The target is a bacterial DNA-binding protein of the MmcQ/YjbR family: MSNKIIDDVRAWGLTLPGAHLKSPWPEHSDLAVNDKTFAYLSTGDAFRMSVKLRFTSEVALDLPFATPTAYGLGKSGWVTFEPEDRSIPDLKQLREWVEESYRAQAPKKLVKELDARD

The starting binder was an antibody Fv, a pair of heavy-chain and light-chain variable domains: VH: QVQLVQSGAEVKKPGASVKVSCKASGYTFTDYLMHWVRQAPGQGLEWMGYIDPEDGSTKYAQNFQDRVTMTRDTSISTAYMELSRLRSDDTAVYYCARDPVDLRKMEGLVYWGQGTTVTVSS VL: DIVMSQSPSSLSASVGDRVTITCKSSQSIYWRMFSKYLLAWYQQKPGKSPKLLIYWANKLQSGVPDRFSGSGSGTDFTLTISSLQPEDFATYYCQQTYDGFTFGQGTKLEIK

Modelled complex:
């Protein structure tokens, strides 16, 4: 059983310029651009997401379900969100975090393409 | 054929600094973290820290936080570890080792340099 | 920092023996995001760099003989060599990679 909100985030993330699925095999559930992952997304029914937040990580980490991403990546702005179902932020907030991460990971050419979309 | 080739052995006096290099080849240098691990004679492995070569960000082990600096030069695919204010108990073999940046591929350290012996004596 | 405690510190065994080395973490190293224990095992021979044997507690690294296996859950982990070969006499280390990448103190496996 997949989480419907994660599925919505994944589908929206694939609309970003050059976005594609990557890892894990065989389902390829994460969002990547130019083979750099910008969102690690859970495949089970629990909501779990890790994104790179260069600008908003400090604010995001005030949330009770947000922690610095393990492996020491919190120092690079990576935040892991593990809310219980009733605490999952709305889709607008989730999209903002995913886009911030996309902008951190994507080549400048593709970020300019995103900006041109209005 | 991934290779990590480290600089040669060093002999230093207490209070000096040492800078060890690790030249990478056979892969995209900026796609992998570079770890530094040391081993004193007859002792176990001690993790010192890593650098992300893409942006130069680092994470240091607490014991080394005030004495270690890790840098890189992406134009020559080389990572550096500098340890300052050397003491005799810093005598060790120093290794570099690479690690994927992809969180789903945290498989441990597969590729290691050959090691650099640093001897600190009065 | 997460402390990794290995036992025994040294072990004498004969070719053909089954040996078990244990490693205990001071706290959980289970990463719920990816459903993996972030625990690796290494082999090191004198004068050589460490060689990765096992990652994610129980996954065998490519090229490593299947007489090596890893197991464990929670904070308790085990490396097993099912039938010792002459080339297996070495020092073995566990490492957690959840936070701070700390190694256990090592287990020296010697020929009896």

Residues are numbered sequentially along each chain, not by an antibody scheme. All structures here are models, and every effect on binding is a computed judgment of the modelled interface rather than a measurement.

The site centered on two target tyrosines. Tyr71 sat in a loop, surrounded by residues from both antibody chains, while Tyr40 lay on a strand against the binding loops CDR-H3 and CDR-L1. Around them, target Lys22, Asp30, Lys36 and Glu82 formed salt bridges with the antibody, and target Ser76 made a hydrogen bond with CDR-H2.

## Design 1: Heavy-chain 104

Heavy-chain Arg104Phe, in CDR-H3, made predicted binding much weaker. The arginine had rested against target Ser23, Pro24 and Tyr40, formed a salt bridge with Asp30 and hydrogen-bonded to the Leu41 backbone. Phenylalanine can supply neither polar interaction, which may explain the drop, but the new complex was too uncertain for its contacts to be read. The starting design remained the current lead.

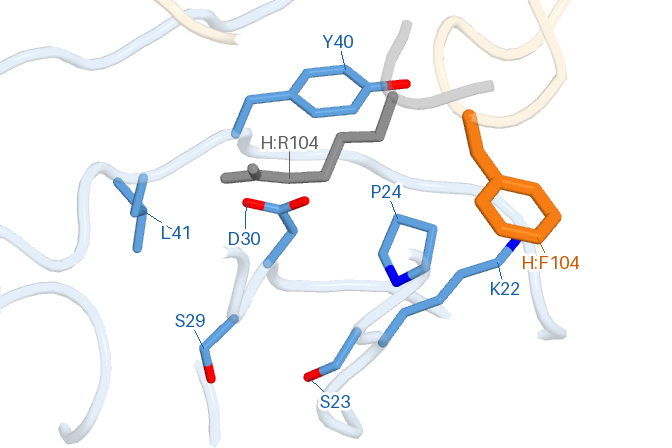
Heavy-chain Arg104Phe near target Pro24, Asp30 and Tyr40, with the old side chain in gray, the new one in orange and target residues in blue. In every panel, a dashed line is a polar contact in that particular model; the text follows the consensus of the predictions, so the two can differ.

## Design 2: Heavy-chain 106

With heavy-chain Met106Pro, also in CDR-H3, computed binding went down sharply. The methionine had leaned on target Tyr71. Proline has less reach and restricts the backbone, so it may have distorted the loop, though no reliable binding arrangement emerged to confirm this.

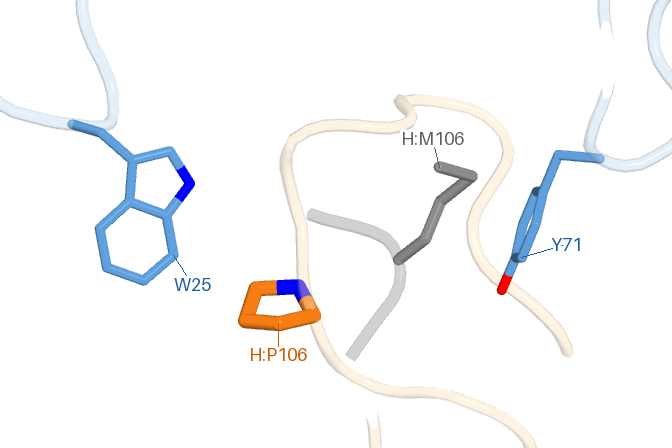
Heavy-chain Met106Pro with target Trp25 and Tyr71.

## Design 3: Light-chain 31

Light-chain Trp31Met, in CDR-L1, left predicted binding about the same. Tryptophan had covered target Thr69 and Ala70, whereas methionine reached only Ala70. The large ring seemed dispensable, but the current lead did not change.

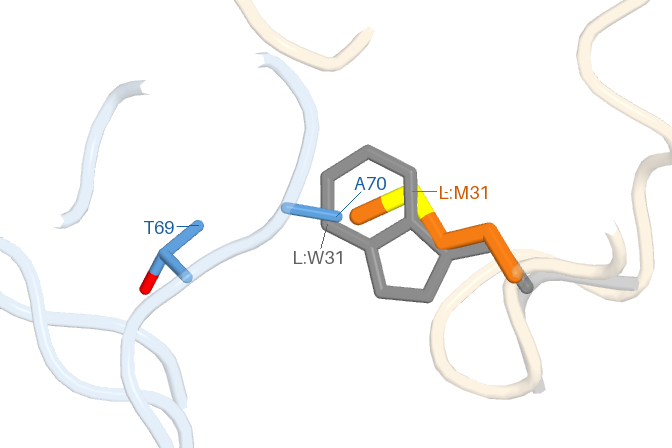
Light-chain Trp31Met beside target Thr69 and Ala70.

## Design 4: CDR-H3 and CDR-L1

Combining heavy-chain Asp99Met and Arg104Tyr with light-chain Trp31Met gave a better predicted binder. Heavy-chain Met99 stayed against target Tyr71 without the aspartate's hydrogen bond. Heavy-chain Tyr104 gave up the arginine's salt bridge and backbone hydrogen bond, but extended the contact to target Trp25 and His28 and hydrogen-bonded to His28 and Asp30. Light-chain Met31 again met target Ala70.

Elsewhere, heavy-chain Asp52 gained a hydrogen bond to target Ser76, and light-chain Phe34 reached target His28. A ring with a polar tip plausibly suits the mixed aromatic and polar patch around His28, although no single edit can take the credit. All three were carried forward in the current lead.

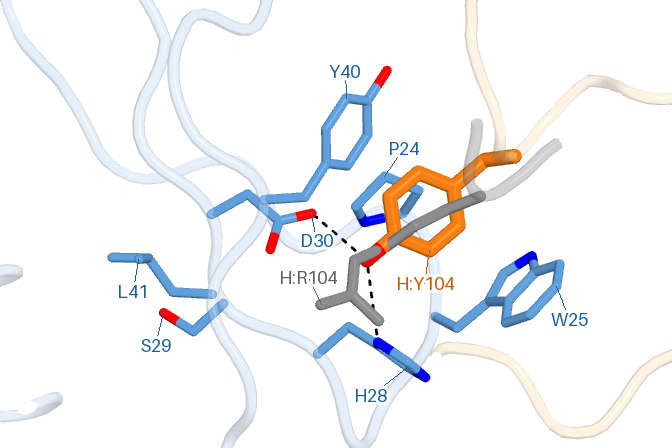
Heavy-chain Arg104Tyr among target Pro24, Trp25, His28, Asp30 and Tyr40.

## Design 5: Light-chain 98

Light-chain Tyr98Ser, in CDR-L3, was predicted to impair binding. The backbone hydrogen bond with target Tyr71 survived, but serine lost the tyrosine's contact with target Ala70. That suggests the ring contributed something the backbone could not replace.

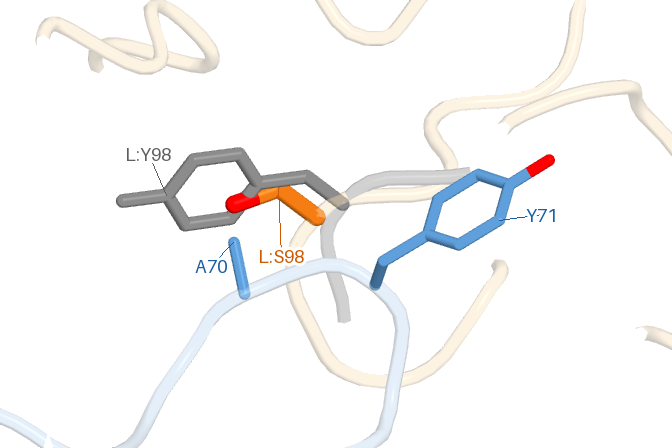
Light-chain Tyr98Ser next to target Ala70 and Tyr71.

## Design 6: CDR-H2, CDR-L1 and CDR-L3

Heavy-chain Ser57Gly with light-chain Arg32Val and Tyr98Gly produced a poorer predicted binder. Heavy-chain Ser57 had only grazed target Lys75 and Ser76, and glycine made no lasting contact. Light-chain Val32 removed a positive charge near target Arg48, but also the salt bridge to Glu82. Light-chain Gly98, like serine, kept the backbone bond to target Tyr71 and lost Ala70. Any of these losses could have contributed.

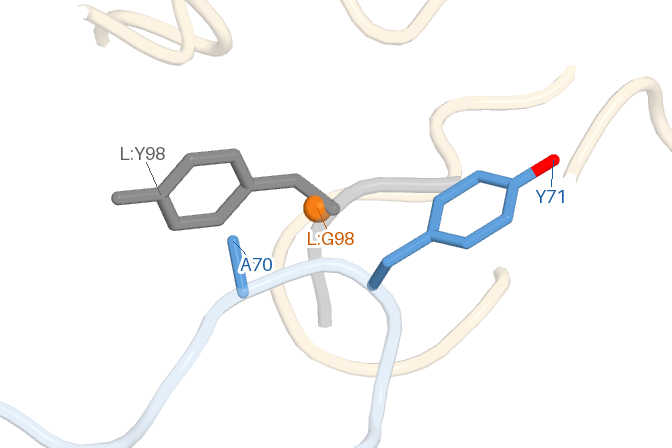
Light-chain Tyr98Gly with target Ala70 and Tyr71.

## Design 7: Heavy-chain 52

Heavy-chain Asp52Asn, in CDR-H2, was predicted to improve binding. Both side chains hydrogen-bonded to target Ser76, so that contact alone does not explain the gain. Nearby, however, heavy-chain Asp55 and Ser57 now bonded to target Ser76 too, and the latter settled against target Lys75. Removing a negative charge from this acidic loop may have helped it fit the target's helix. This design became the current lead.

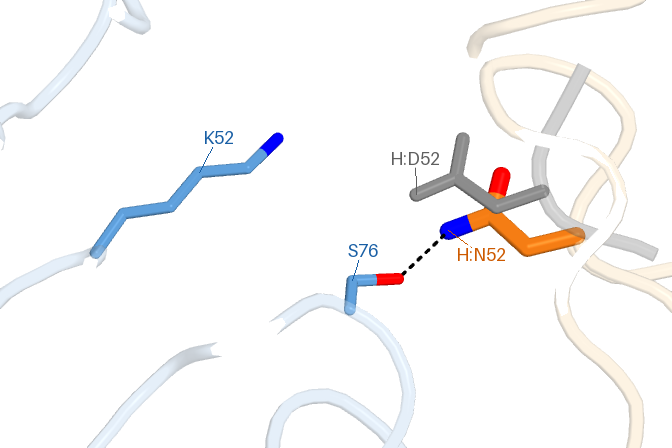
Heavy-chain Asp52Asn near target Lys52 and Ser76.

## Design 8: Heavy-chain 55

After heavy-chain Asp55Tyr, in the same loop, predicted binding was weaker. Tyrosine traded the aspartate's hydrogen bond with target Ser76 for bonds to Lys52 and Arg54. Meanwhile, heavy-chain Glu54 lost its salt bridge to target Lys36, and heavy-chain Tyr50 its bond to the target Gly72 backbone. The bulky ring seems to have made new contacts at its neighbors' expense.

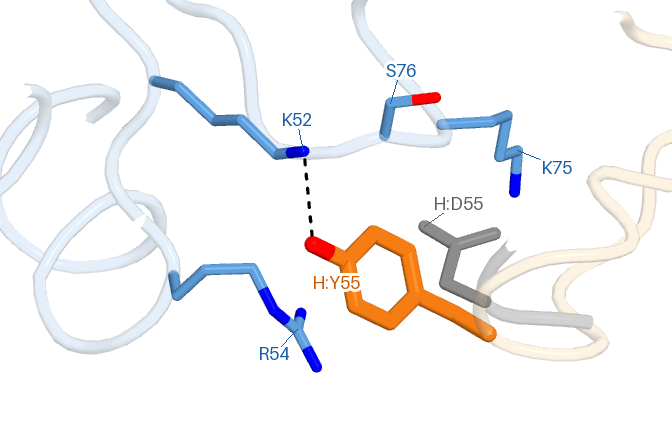
Heavy-chain Asp55Tyr with target Lys52, Arg54, Lys75 and Ser76.

## Design 9: Light-chain 38

Light-chain Leu38Lys, in CDR-L1, sent computed binding down. Leucine had just brushed target Ala70, and lysine found no steady partner. Salt bridges appeared elsewhere, but heavy-chain Tyr50 and Glu54 again lost their bonds to target Gly72 and Lys36. The cost may therefore have been indirect, as the local contacts explain little.

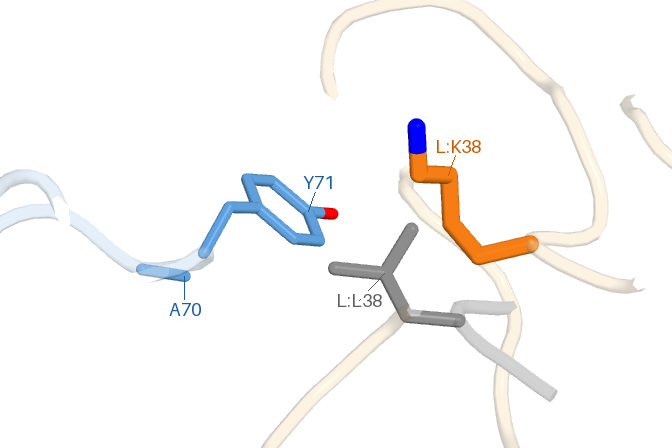
Light-chain Leu38Lys near target Ala70 and Tyr71.

## Design 10: Light-chain 98

The design carrying light-chain Tyr98Lys was a poorer predicted binder. Once more the backbone bond with target Tyr71 held while the Ala70 contact disappeared. Since a long, flexible side chain could not stand in for tyrosine either, the ring's broad surface probably mattered.

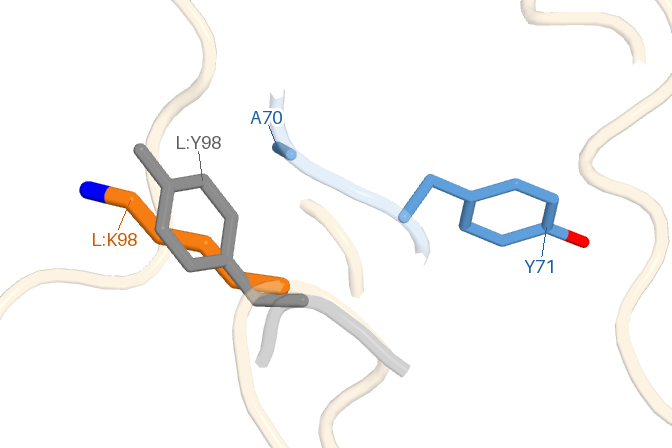
Light-chain Tyr98Lys beside target Ala70 and Tyr71.

## Design 11: CDR-H3 and CDR-L1

Together, heavy-chain Val101Ile and light-chain Arg32Glu and Leu38Asp were predicted to impair binding. Heavy-chain Ile101 made fuller contact with target Leu73 than valine had, and light-chain Asp38 gained a hydrogen bond to target Tyr71. Light-chain Glu32, however, lost the arginine's contact with target Arg48 and its salt bridge to Glu82. Reversing that charge may have outweighed the gains, though the edits cannot be separated.

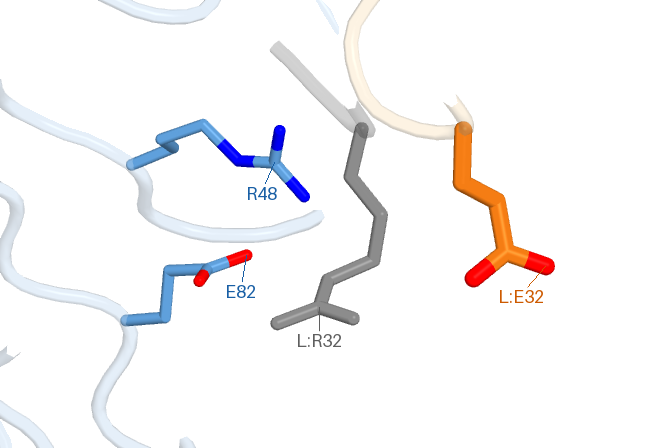
Light-chain Arg32Glu with target Arg48 and Glu82.

## Design 12: Heavy-chain 104

Predicted binding was weaker with heavy-chain Tyr104Phe. The ring still lay against target Pro24, Trp25, His28 and Tyr40, but the hydrogen bonds to His28 and Asp30 were gone. Because the edit removed only a hydroxyl, it is the cleanest evidence that this position benefits from a polar tip, and it agrees with the earlier phenylalanine result.

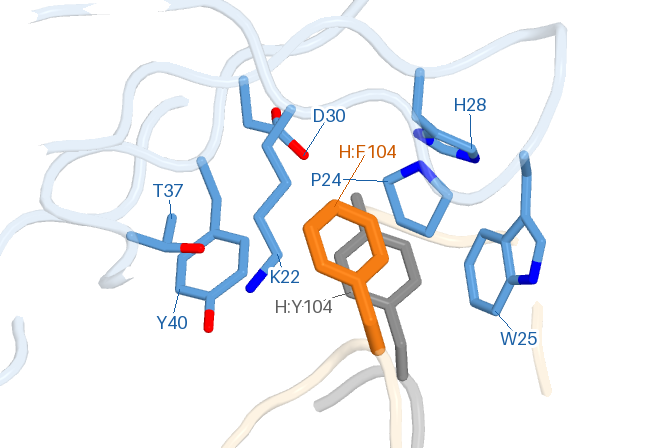
Heavy-chain Tyr104Phe among target Pro24, Trp25, His28, Asp30 and Tyr40.

## Design 13: CDR-H3 and CDR-L1

Heavy-chain Tyr104His plus light-chain Arg32Ile and Leu38Asp gave a much poorer predicted binder. The smaller histidine kept a hydrogen bond to target Asp30, but lost the one to His28 and no longer reached Trp25. Light-chain Ile32 could not pair with target Glu82, while light-chain Asp38 again bonded to target Tyr71. Heavy-chain Tyr50 also let go of target Gly72. Several losses may have added up.

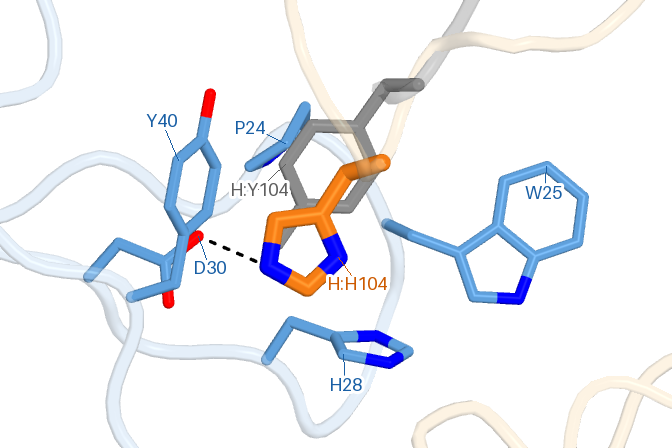
Heavy-chain Tyr104His with target Trp25, His28, Asp30 and Tyr40.

## Design 14: Light-chain 34

Computed binding went down with light-chain Phe34Gln, in CDR-L1. Phenylalanine had nestled against target Trp25, His28 and Tyr40, which glutamine only skimmed. A flexible polar amide was apparently a poor substitute for a flat ring in this aromatic cluster.

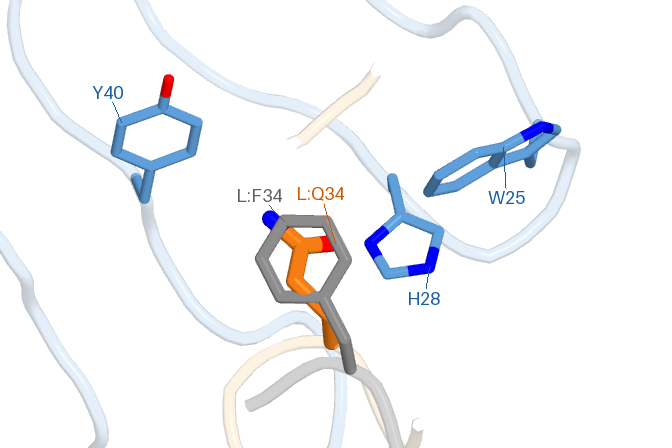
Light-chain Phe34Gln near target Trp25, His28 and Tyr40.

## Design 15: Light-chain 97

With light-chain Thr97Trp, in CDR-L3, computed binding went up. Threonine had already touched target Tyr71, and tryptophan kept that contact while adding a backbone-to-backbone hydrogen bond with it. The larger side chain may have positioned the loop to allow this bond. The edit joined the current lead, even though heavy-chain Lys59 now sat near the like charge of target Lys75.

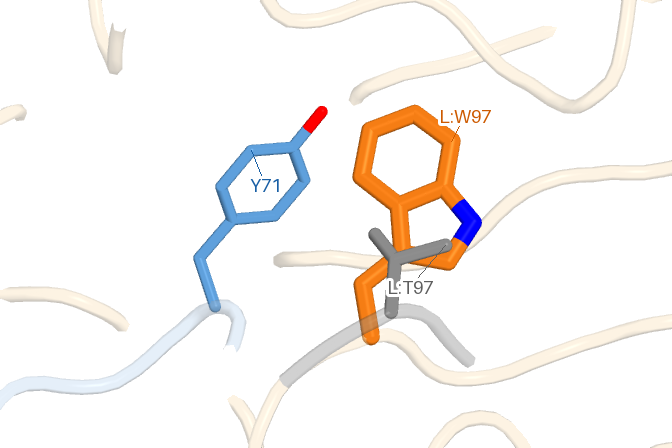
Light-chain Thr97Trp beside target Tyr71.

## Design 16: Light-chain 56

Light-chain Trp56Ile, in CDR-L2, was predicted to impair binding severely. Both residues touched target Trp25, although light-chain Lys36 lost its own contact with that residue. Isoleucine may offer too little surface to replace an aromatic ring, but the contacts do not fully explain so large a drop.

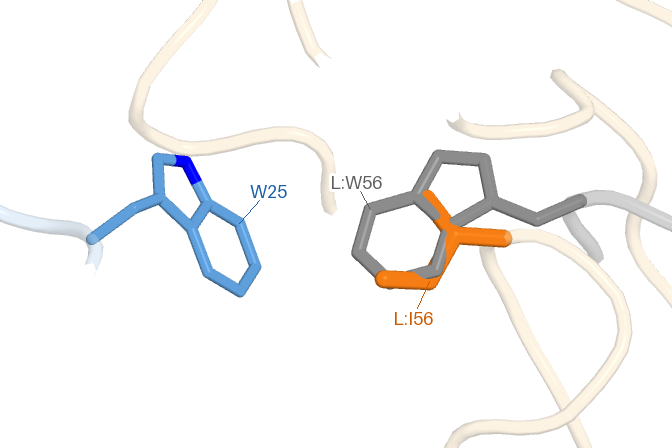
Light-chain Trp56Ile next to target Trp25.

## What this target wants

Design 15 was the best overall, and a much better predicted binder than the start. It carried heavy-chain Asp52Asn, Asp99Met and Arg104Tyr with light-chain Trp31Met and Thr97Trp, and its interface was modelled with confidence.

Its sequence was: VH: QVQLVQSGAEVKKPGASVKVSCKASGYTFTDYLMHWVRQAPGQGLEWMGYINPEDGSTKYAQNFQDRVTMTRDTSISTAYMELSRLRSDDTAVYYCARMPVDLYKMEGLVYWGQGTTVTVSS VL: DIVMSQSPSSLSASVGDRVTITCKSSQSIYMRMFSKYLLAWYQQKPGKSPKLLIYWANKLQSGVPDRFSGSGSGTDFTLTISSLQPEDFATYYCQQWYDGFTFGQGTKLEIK

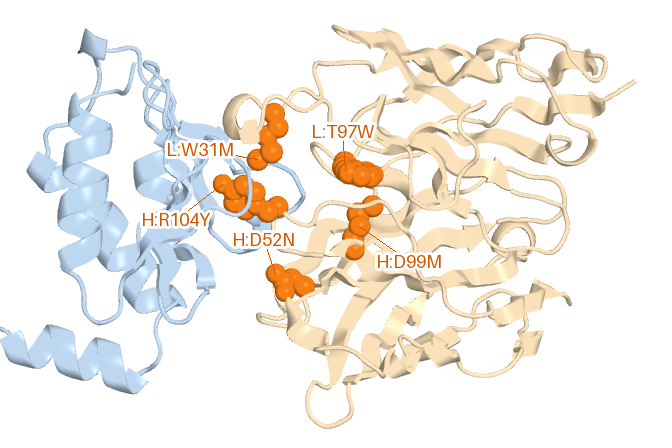
The whole final complex, with the target in pale blue, the binder in pale orange and side chains that differ from the start as orange spheres.

The predictions favor a largely nonpolar enclosure for target Tyr71, built from heavy-chain Met99, Leu103 and Met106 and light-chain Trp97 and Phe101. Backbone hydrogen bonds from CDR-L3 complete it, with the ring of light-chain Tyr98 covering target Ala70. Around target Trp25, His28 and Tyr40, they favor aromatics: light-chain Phe34 and Trp56, and heavy-chain Tyr104, whose hydroxyl reaches target His28 and Asp30. At the edges, they favor compact polar residues at heavy-chain 52, 55 and 57 facing target Ser76, and probably light-chain Arg32 opposite target Glu82, although that arginine was only ever edited in combination.

The same predictions argue against phenylalanine at heavy-chain 104, proline at heavy-chain 106, a bulky ring at heavy-chain 55 and removing the rings at light-chain 34, 56 or 98. Charge at light-chain 38 also deserves caution, since every design that placed it there had weaker predicted binding, even when new polar contacts formed.